A phenylalanine on a beta strand stands out at this site on a bacterial WG repeat-containing protein, an aromatic ring among many charged side chains. The binder facing it is a 71-residue minibinder.

Target sequence: MNKDVSTDKGQKFFVVEKKYKFGIMDNYRKWIVKPQNYLIKYFDKDIGFIISNGLYYGIMDMQGKLIIKPQYDAIYKFSNKLYKISIKDKIGIINEKGKTILEPKFDYINTDDYPFKFKQGTRYGFFG

Starting binder: MEFEVELLLGGRTLRLRVLEARAELERPGEASPARYVFEFIEREDGDEVRLTLWQDAADPDARARYRPIRR

Computed backbone of the complex, before any changes:
Amino acid sequence: MNKDVSTDKGQKFFVVEKKYKFGIMDNYRKWIVKPQNYLIKYFDKDIGFIISNGLYYGIMDMQGKLIIKPQYDAIYKFSNKLYKISIKDKIGIINEKGKTILEPKFDYINTDDYPFKFKQGTRYGFFG
Amino acid sequence: MEFEVELLLGGRTLRLRVLEARAELERPGEASPARYVFEFIEREDGDEVRLTLWQDAADPDARARYRPIRR
Repeated sequence: MNKDVSTDKGQKFFVVEKKYKFGIMDNYRKWIVKPQNYLIKYFDKDIGFIISNGLYYGIMDMQGKLIIKPQYDAIYKFSNKLYKISIKDKIGIINEKGKTILEPKFDYINTDDYPFKFKQGTRYGFFG
Repeated sequence: MEFEVELLLGGRTLRLRVLEARAELERPGEASPARYVFEFIEREDGDEVRLTLWQDAADPDARARYRPIRR
């Protein structure tokens, strides 16, 4: 247990793509998530799998549970456990549990420095 | 031509019979750490099957390594 769980509770996995269906297997080649129709684009250890329905991005956990239904134009990790999301060019922030920290209604959020600066129309504010 | 790859993953050695194996160092974003992306192409019943995994480049306990077998 301790050797295999030093980073993620001991189990390792890989994504399997066959005929445009995606699933997830552990290192015993057993299905964790059986082949299904969402594209699995990326894995982030804090939030889970970034998935897509071909148009929008969502989030699926390690057990295949849909944490966020595909609905964002983009999802981008900008800090430990914090992610920018966008809908129609409006930017918001969610955390690693998919909880909305800032609603996607801002034109711009600068996350290069702390505290984070955002813009809504002609107004600016700070978040941190 | 298929060949065998040994993949050390999570303390287990898996043997894969693959058409293609590759690993790339990837930087997904400025705030995200670099990571290795491993891809293997297997053939199953005439279809290509792609296996993909990601490992943080800076995390020594989360590494996957592969080694072609000369046989």

Every structure and outcome here is computed by prediction, and none is measured in an experiment.

At the start, the binder's fourth strand pairs with the backbone of target Val15 and Glu17, while binder Leu9, Leu51 and Leu53 gather around that ring, target Phe14. All mutations are in the binder, and each round is made on, and compared with, the best design so far.

## Round 1: Arg12 and Asp59

Gain, loss or no change from arginine 12 to methionine plus aspartate 59 to tyrosine?

Prediction: Loss. Binder Arg12 hydrogen-bonds to the backbone of target Asn27 and rests against target Asn27 and Tyr28. Methionine's side chain cannot donate that bond and only grazes the asparagine, which binder Leu9 also releases. The new tyrosine meets target Lys9, apparently without compensating.

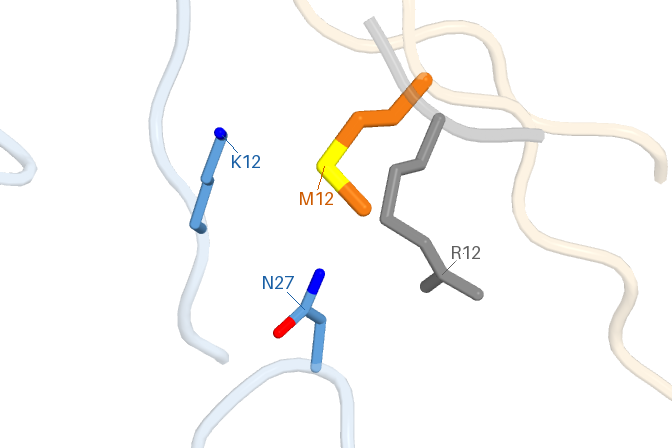
Arginine 12 to methionine, with the old side chain gray, the new one orange, and target Lys12 and Asn27 blue. The close-ups each come from a single predicted structure, whose polar contacts are dashed; the description keeps to bonds found in a majority of the models.

## Round 2: Leu16 and Asp47

Can a variant with leucine 16 to isoleucine and aspartate 47 to proline out-bind the best design so far?

Prediction: No, it falls far short, with no reliable placement on the target. Beforehand, binder Leu16 just brushes target Arg29, while binder Asp47 lies against target Lys18 and forms a salt bridge with target Lys19. Proline removes that charge and may distort the pairing strand, though either mutation could contribute.

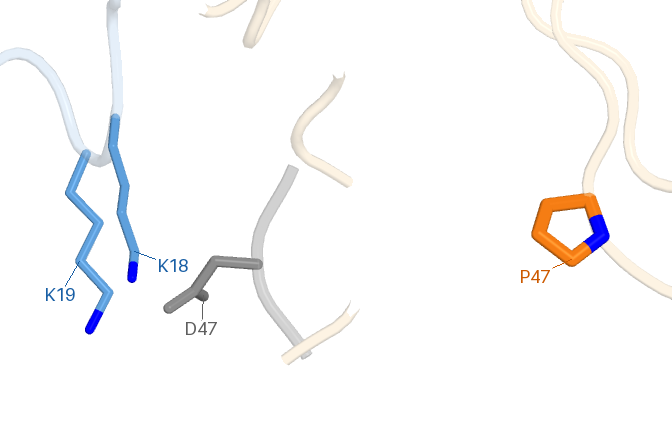
Aspartate 47 to proline, with target Lys18 and Lys19.

## Round 3: Leu8

Should you worry that leucine 8 to arginine might wreck binding?

Prediction: No, it seems to leave binding alone. Neither side chain keeps a contact with the target from this spot on the first strand. The leucine stays.

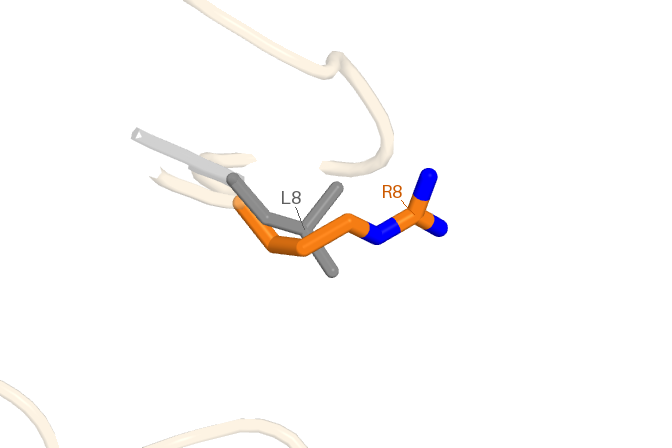
Leucine 8 to arginine, with no target residue close enough to draw.

## Round 4: Gln55

What is your verdict on glutamine 55 to glutamate: tighter, looser or the same binding?

Prediction: Tighter. The neutral glutamine on the fourth strand has no steady partner, whereas the similarly sized, negative glutamate forms a salt bridge with target Lys12, a likely source of the gain. Neighbouring binder Trp54 also picks up target Phe13. This mutation is carried forward.

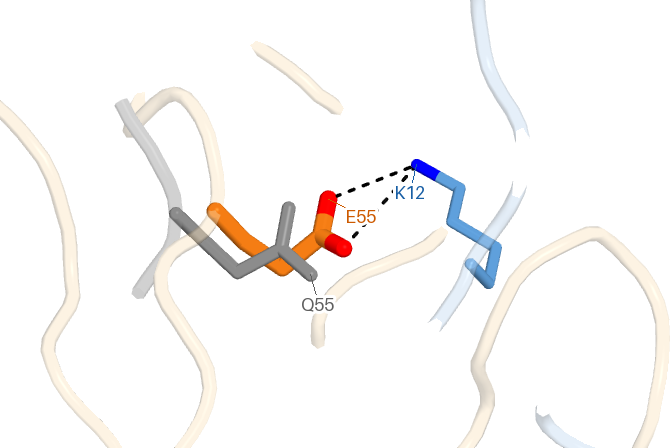
Glutamine 55 to glutamate, with target Lys12.

## Round 5: Arg17

Does arginine 17 to threonine bring a gain, a loss or no change?

Prediction: No change. This second-strand position makes no lasting target contact with either residue, and the mutation is not kept.

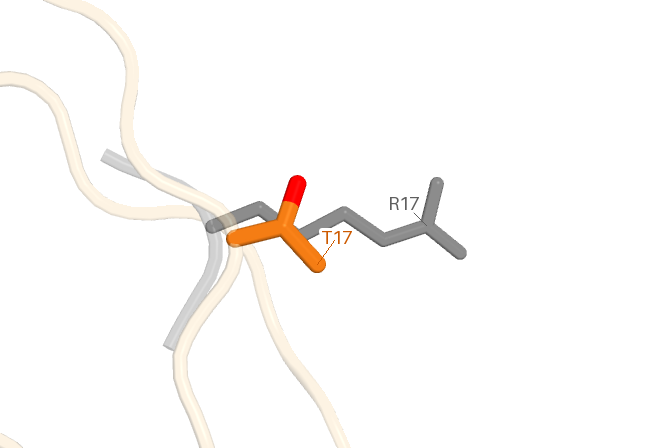
Arginine 17 to threonine, with no target residue in drawing range.

## Round 6: Pro60

Can the proline 60 to glutamate variant out-bind the best design so far?

Prediction: No, it falls short. Neither loop residue holds on to the target, and binder Arg65 even gains a salt bridge with target Asp8, so the contacts do not explain the loss.

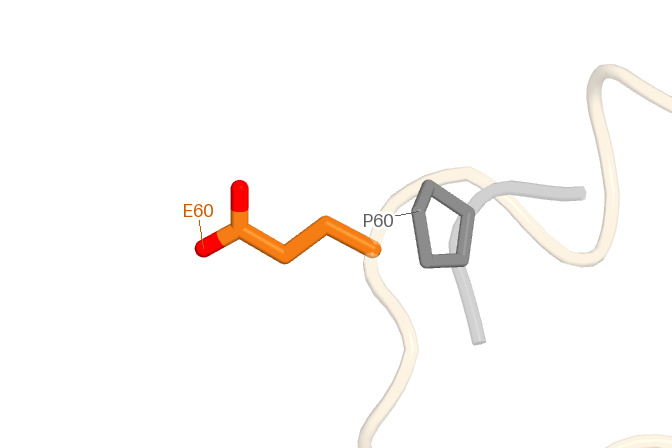
Proline 60 to glutamate, with no target residue near enough to show.

## Round 7: Leu9 and Leu53

Is there reason to fear leucine 9 to tyrosine together with leucine 53 to lysine?

Prediction: Yes, binding is expected to worsen greatly, and no trustworthy pose emerges. Both leucines press on target Phe14, and binder Leu9 also touches target Lys12 and Asn27. A bulkier ring and a new charge probably suit this greasy cluster poorly, but their effects cannot be separated.

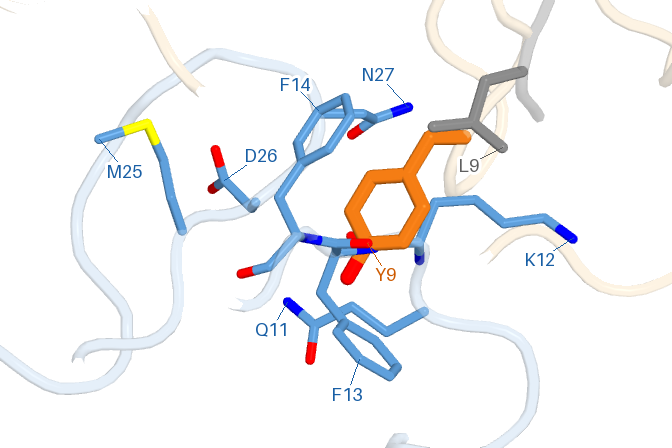
Leucine 9 to tyrosine, with target residues including Lys12, Phe14 and Asn27.

## Round 8: Leu16 and Glu42

Tighter, looser or the same after leucine 16 to phenylalanine and glutamate 42 to aspartate?

Prediction: Much looser. The phenylalanine reaches target Phe14 and Arg29, while the shorter acid trades a salt bridge with target Arg29 for one with target Lys18. The binder shifts, losing the hydrogen bond from its Arg35 to target Tyr42 and the contact of its Ala31 with target Phe78. The new contacts seem not to repay that displacement.

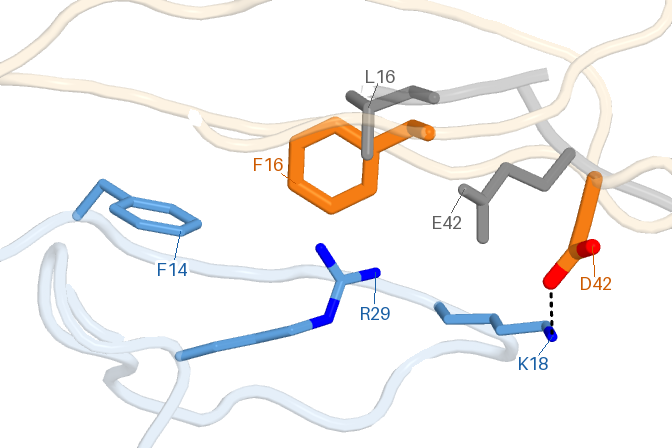
Glutamate 42 to aspartate and leucine 16 to phenylalanine, with target Phe14, Lys18 and Arg29.

## Round 9: Asp47

Gain, loss or no change from aspartate 47 to asparagine?

Prediction: No change. Both residues lie against target Lys18 and Lys19, and the earlier salt bridge is already absent from the best design so far. The charge here therefore looks dispensable, although the aspartate stays.

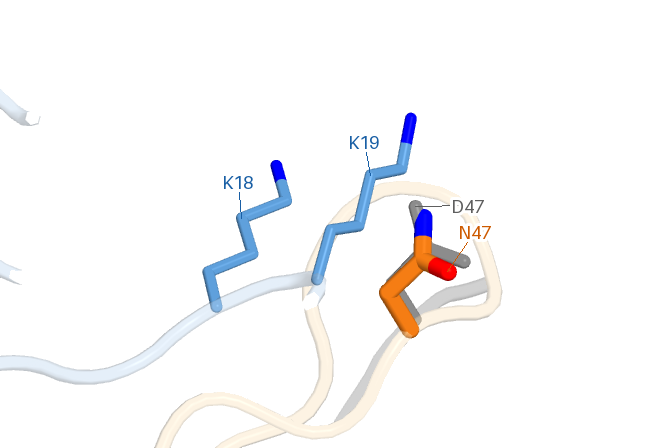
Aspartate 47 to asparagine, with target Lys18 and Lys19.

## Round 10: Trp54

Can tryptophan 54 to isoleucine beat the best design so far?

Prediction: No, it binds less well. From the fourth strand, the broad tryptophan ring spans target Phe13, Val15 and Phe43. Isoleucine touches only target Tyr42, and hydrogen bonds to target Asn27 and Tyr42 disappear elsewhere. This patch appears to need size as well as hydrophobicity.

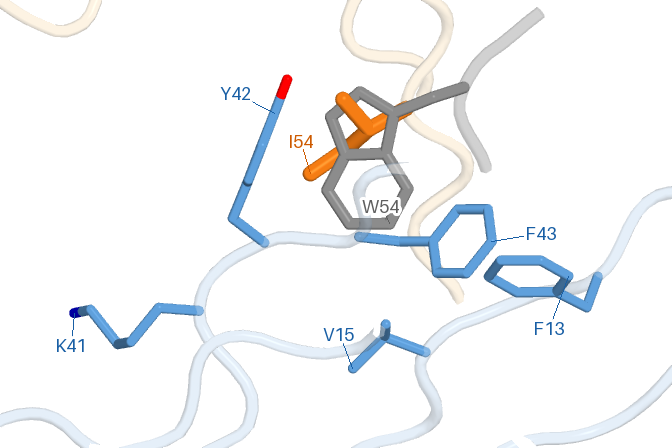
Tryptophan 54 to isoleucine, with target Phe13, Val15, Lys41, Tyr42 and Phe43.

## Round 11: Glu44 and Leu51

Should glutamate 44 to arginine plus leucine 51 to glutamine worry you?

Prediction: Yes, modelled binding worsens sharply, and the binder's position becomes uncertain. Arginine puts a positive charge where binder Glu44 pairs with target Lys18, and glutamine puts a polar group where binder Leu51 covers target Phe14. Either mismatch could be responsible.

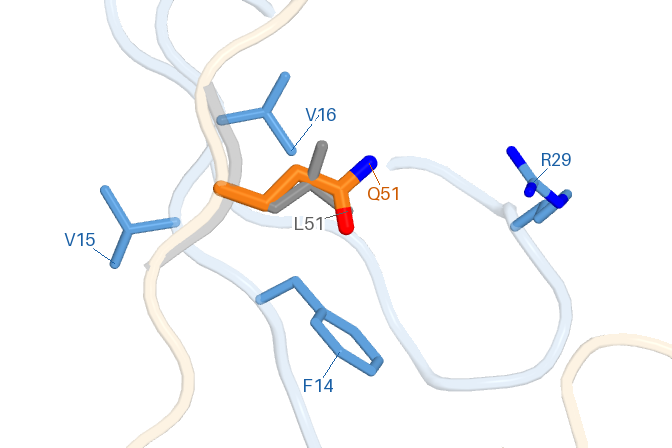
Leucine 51 to glutamine, with target Phe14, Val15, Val16 and Arg29.

## Round 12: Arg12

Your verdict on arginine 12 to phenylalanine: tighter, looser or the same?

Prediction: Looser. The ring still touches target Asn27 but gives up the hydrogen bond to its backbone and the contact with target Tyr28. Binder Leu9 also slips off target Phe14 and loses its own bond to the asparagine. This lone mutation suggests that arginine anchors the neighbourhood.

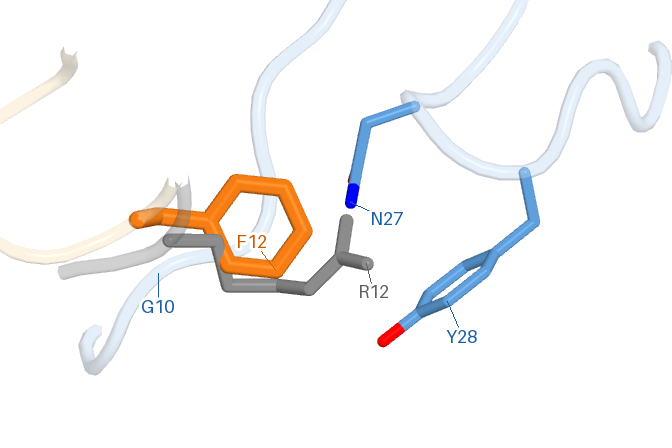
Arginine 12 to phenylalanine, with target Gly10, Asn27 and Tyr28.

## Round 13: Arg12 and Leu51

Do arginine 12 to tryptophan and leucine 51 to isoleucine add up to a gain, a loss or no change?

Prediction: A large loss. Isoleucine keeps contact with target Phe14, while tryptophan meets target Asn27 without arginine's hydrogen bond. Binder Leu7 leaves target Phe14, and binder Leu14 leaves target Asn27. The missing bond probably matters again, though isoleucine's different branching may add to the cost.

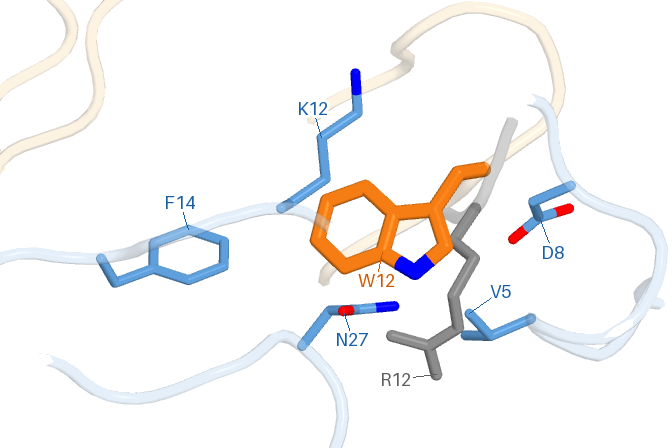
Arginine 12 to tryptophan, with target residues including Lys12, Phe14 and Asn27.

## Round 14: Leu9 and Arg12

Can leucine 9 to aspartate with arginine 12 to tyrosine out-bind the best design so far?

Prediction: No, it falls well behind, a large loss with no dependable pose. Both original residues hold target Asn27. Plausibly, tyrosine cannot reproduce arginine's bond, and aspartate's charge is unwelcome beside target Phe14.

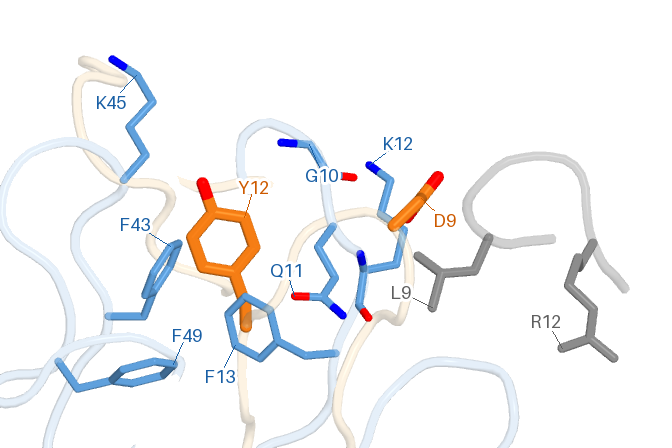
Leucine 9 to aspartate and arginine 12 to tyrosine, with target residues including Lys12, Phe13 and Phe43.

## Round 15: Glu55

Should you be concerned that glutamate 55 to tyrosine might spoil binding?

Prediction: Yes, binding is computed to be far weaker. The uncharged ring loses the salt bridge to target Lys12 and finds no steady partner. Packing also rearranges, with binder Leu7 and Leu9 leaving target Phe14 as binder Leu16 arrives, so the damage may extend beyond the missing charge.

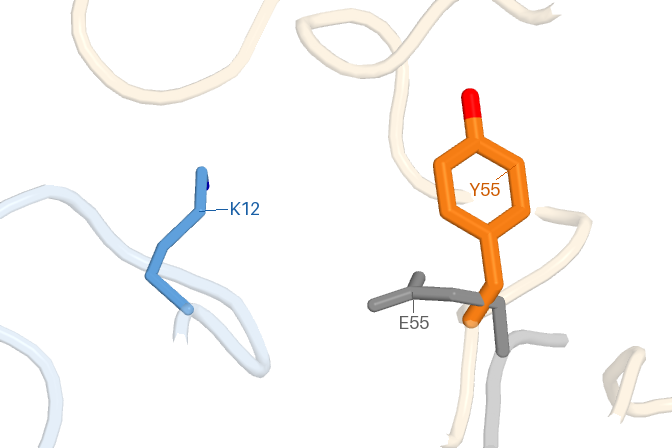
Glutamate 55 to tyrosine, with target Lys12.

## Round 16: Thr13 and Pro68

Tighter, looser or the same with threonine 13 to arginine and proline 68 to glutamate?

Prediction: Tighter. These positions, on the second and fifth strands, have no stable target contact before or after. The contacts leave the gain unexplained, and neither mutation can be credited alone. Both are kept.

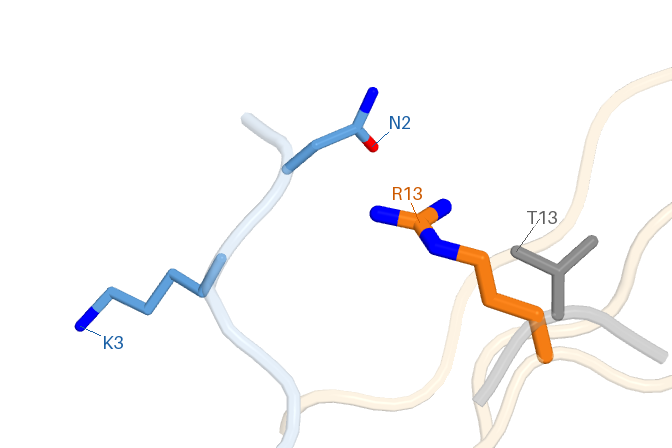
Threonine 13 to arginine, with target Asn2 and Lys3.

## What the predictions favor

The best design overall combines glutamine 55 to glutamate, threonine 13 to arginine and proline 68 to glutamate. It is predicted to bind better than the start, with a confidently modelled interface.

Final binder: MEFEVELLLGGRRLRLRVLEARAELERPGEASPARYVFEFIEREDGDEVRLTLWEDAADPDARARYREIRR

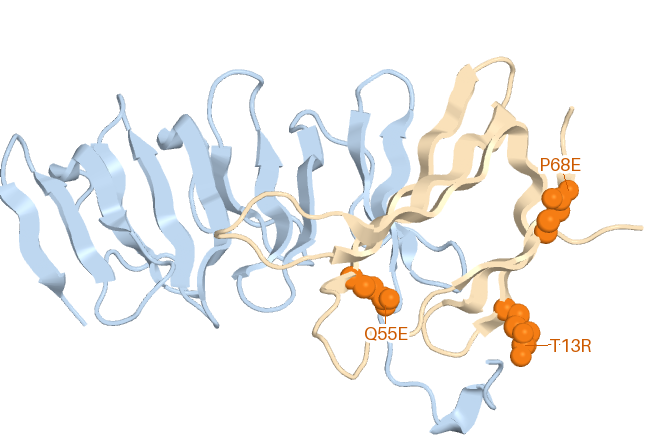
The final complex, with the target pale blue, the binder pale orange and the mutated side chains as orange spheres.

The predictions favor a binder that pairs the backbone of its Arg50 and Thr52 with target Glu17 and Val15, surrounds target Phe14 with leucines at positions 9, 51 and 53, and lays a large aromatic, its Trp54, across target Val15 and Phe43. At binder position 12, they prefer arginine, hydrogen-bonded to the backbone of target Asn27.

Acids suit the surrounding positive charges: binder Glu42 pairs with target Arg29, and binder Glu44 with target Lys18. Glutamate is also favored at binder position 55, although its bridge to target Lys12 does not appear in the final model, while position 47 tolerates a neutral amide.

The predictions argue against shrinking binder Trp54 or replacing binder Arg12 or Glu55 with rings. Less directly, from paired mutations, they also discourage polar or charged side chains against target Phe14 and proline in the pairing strand.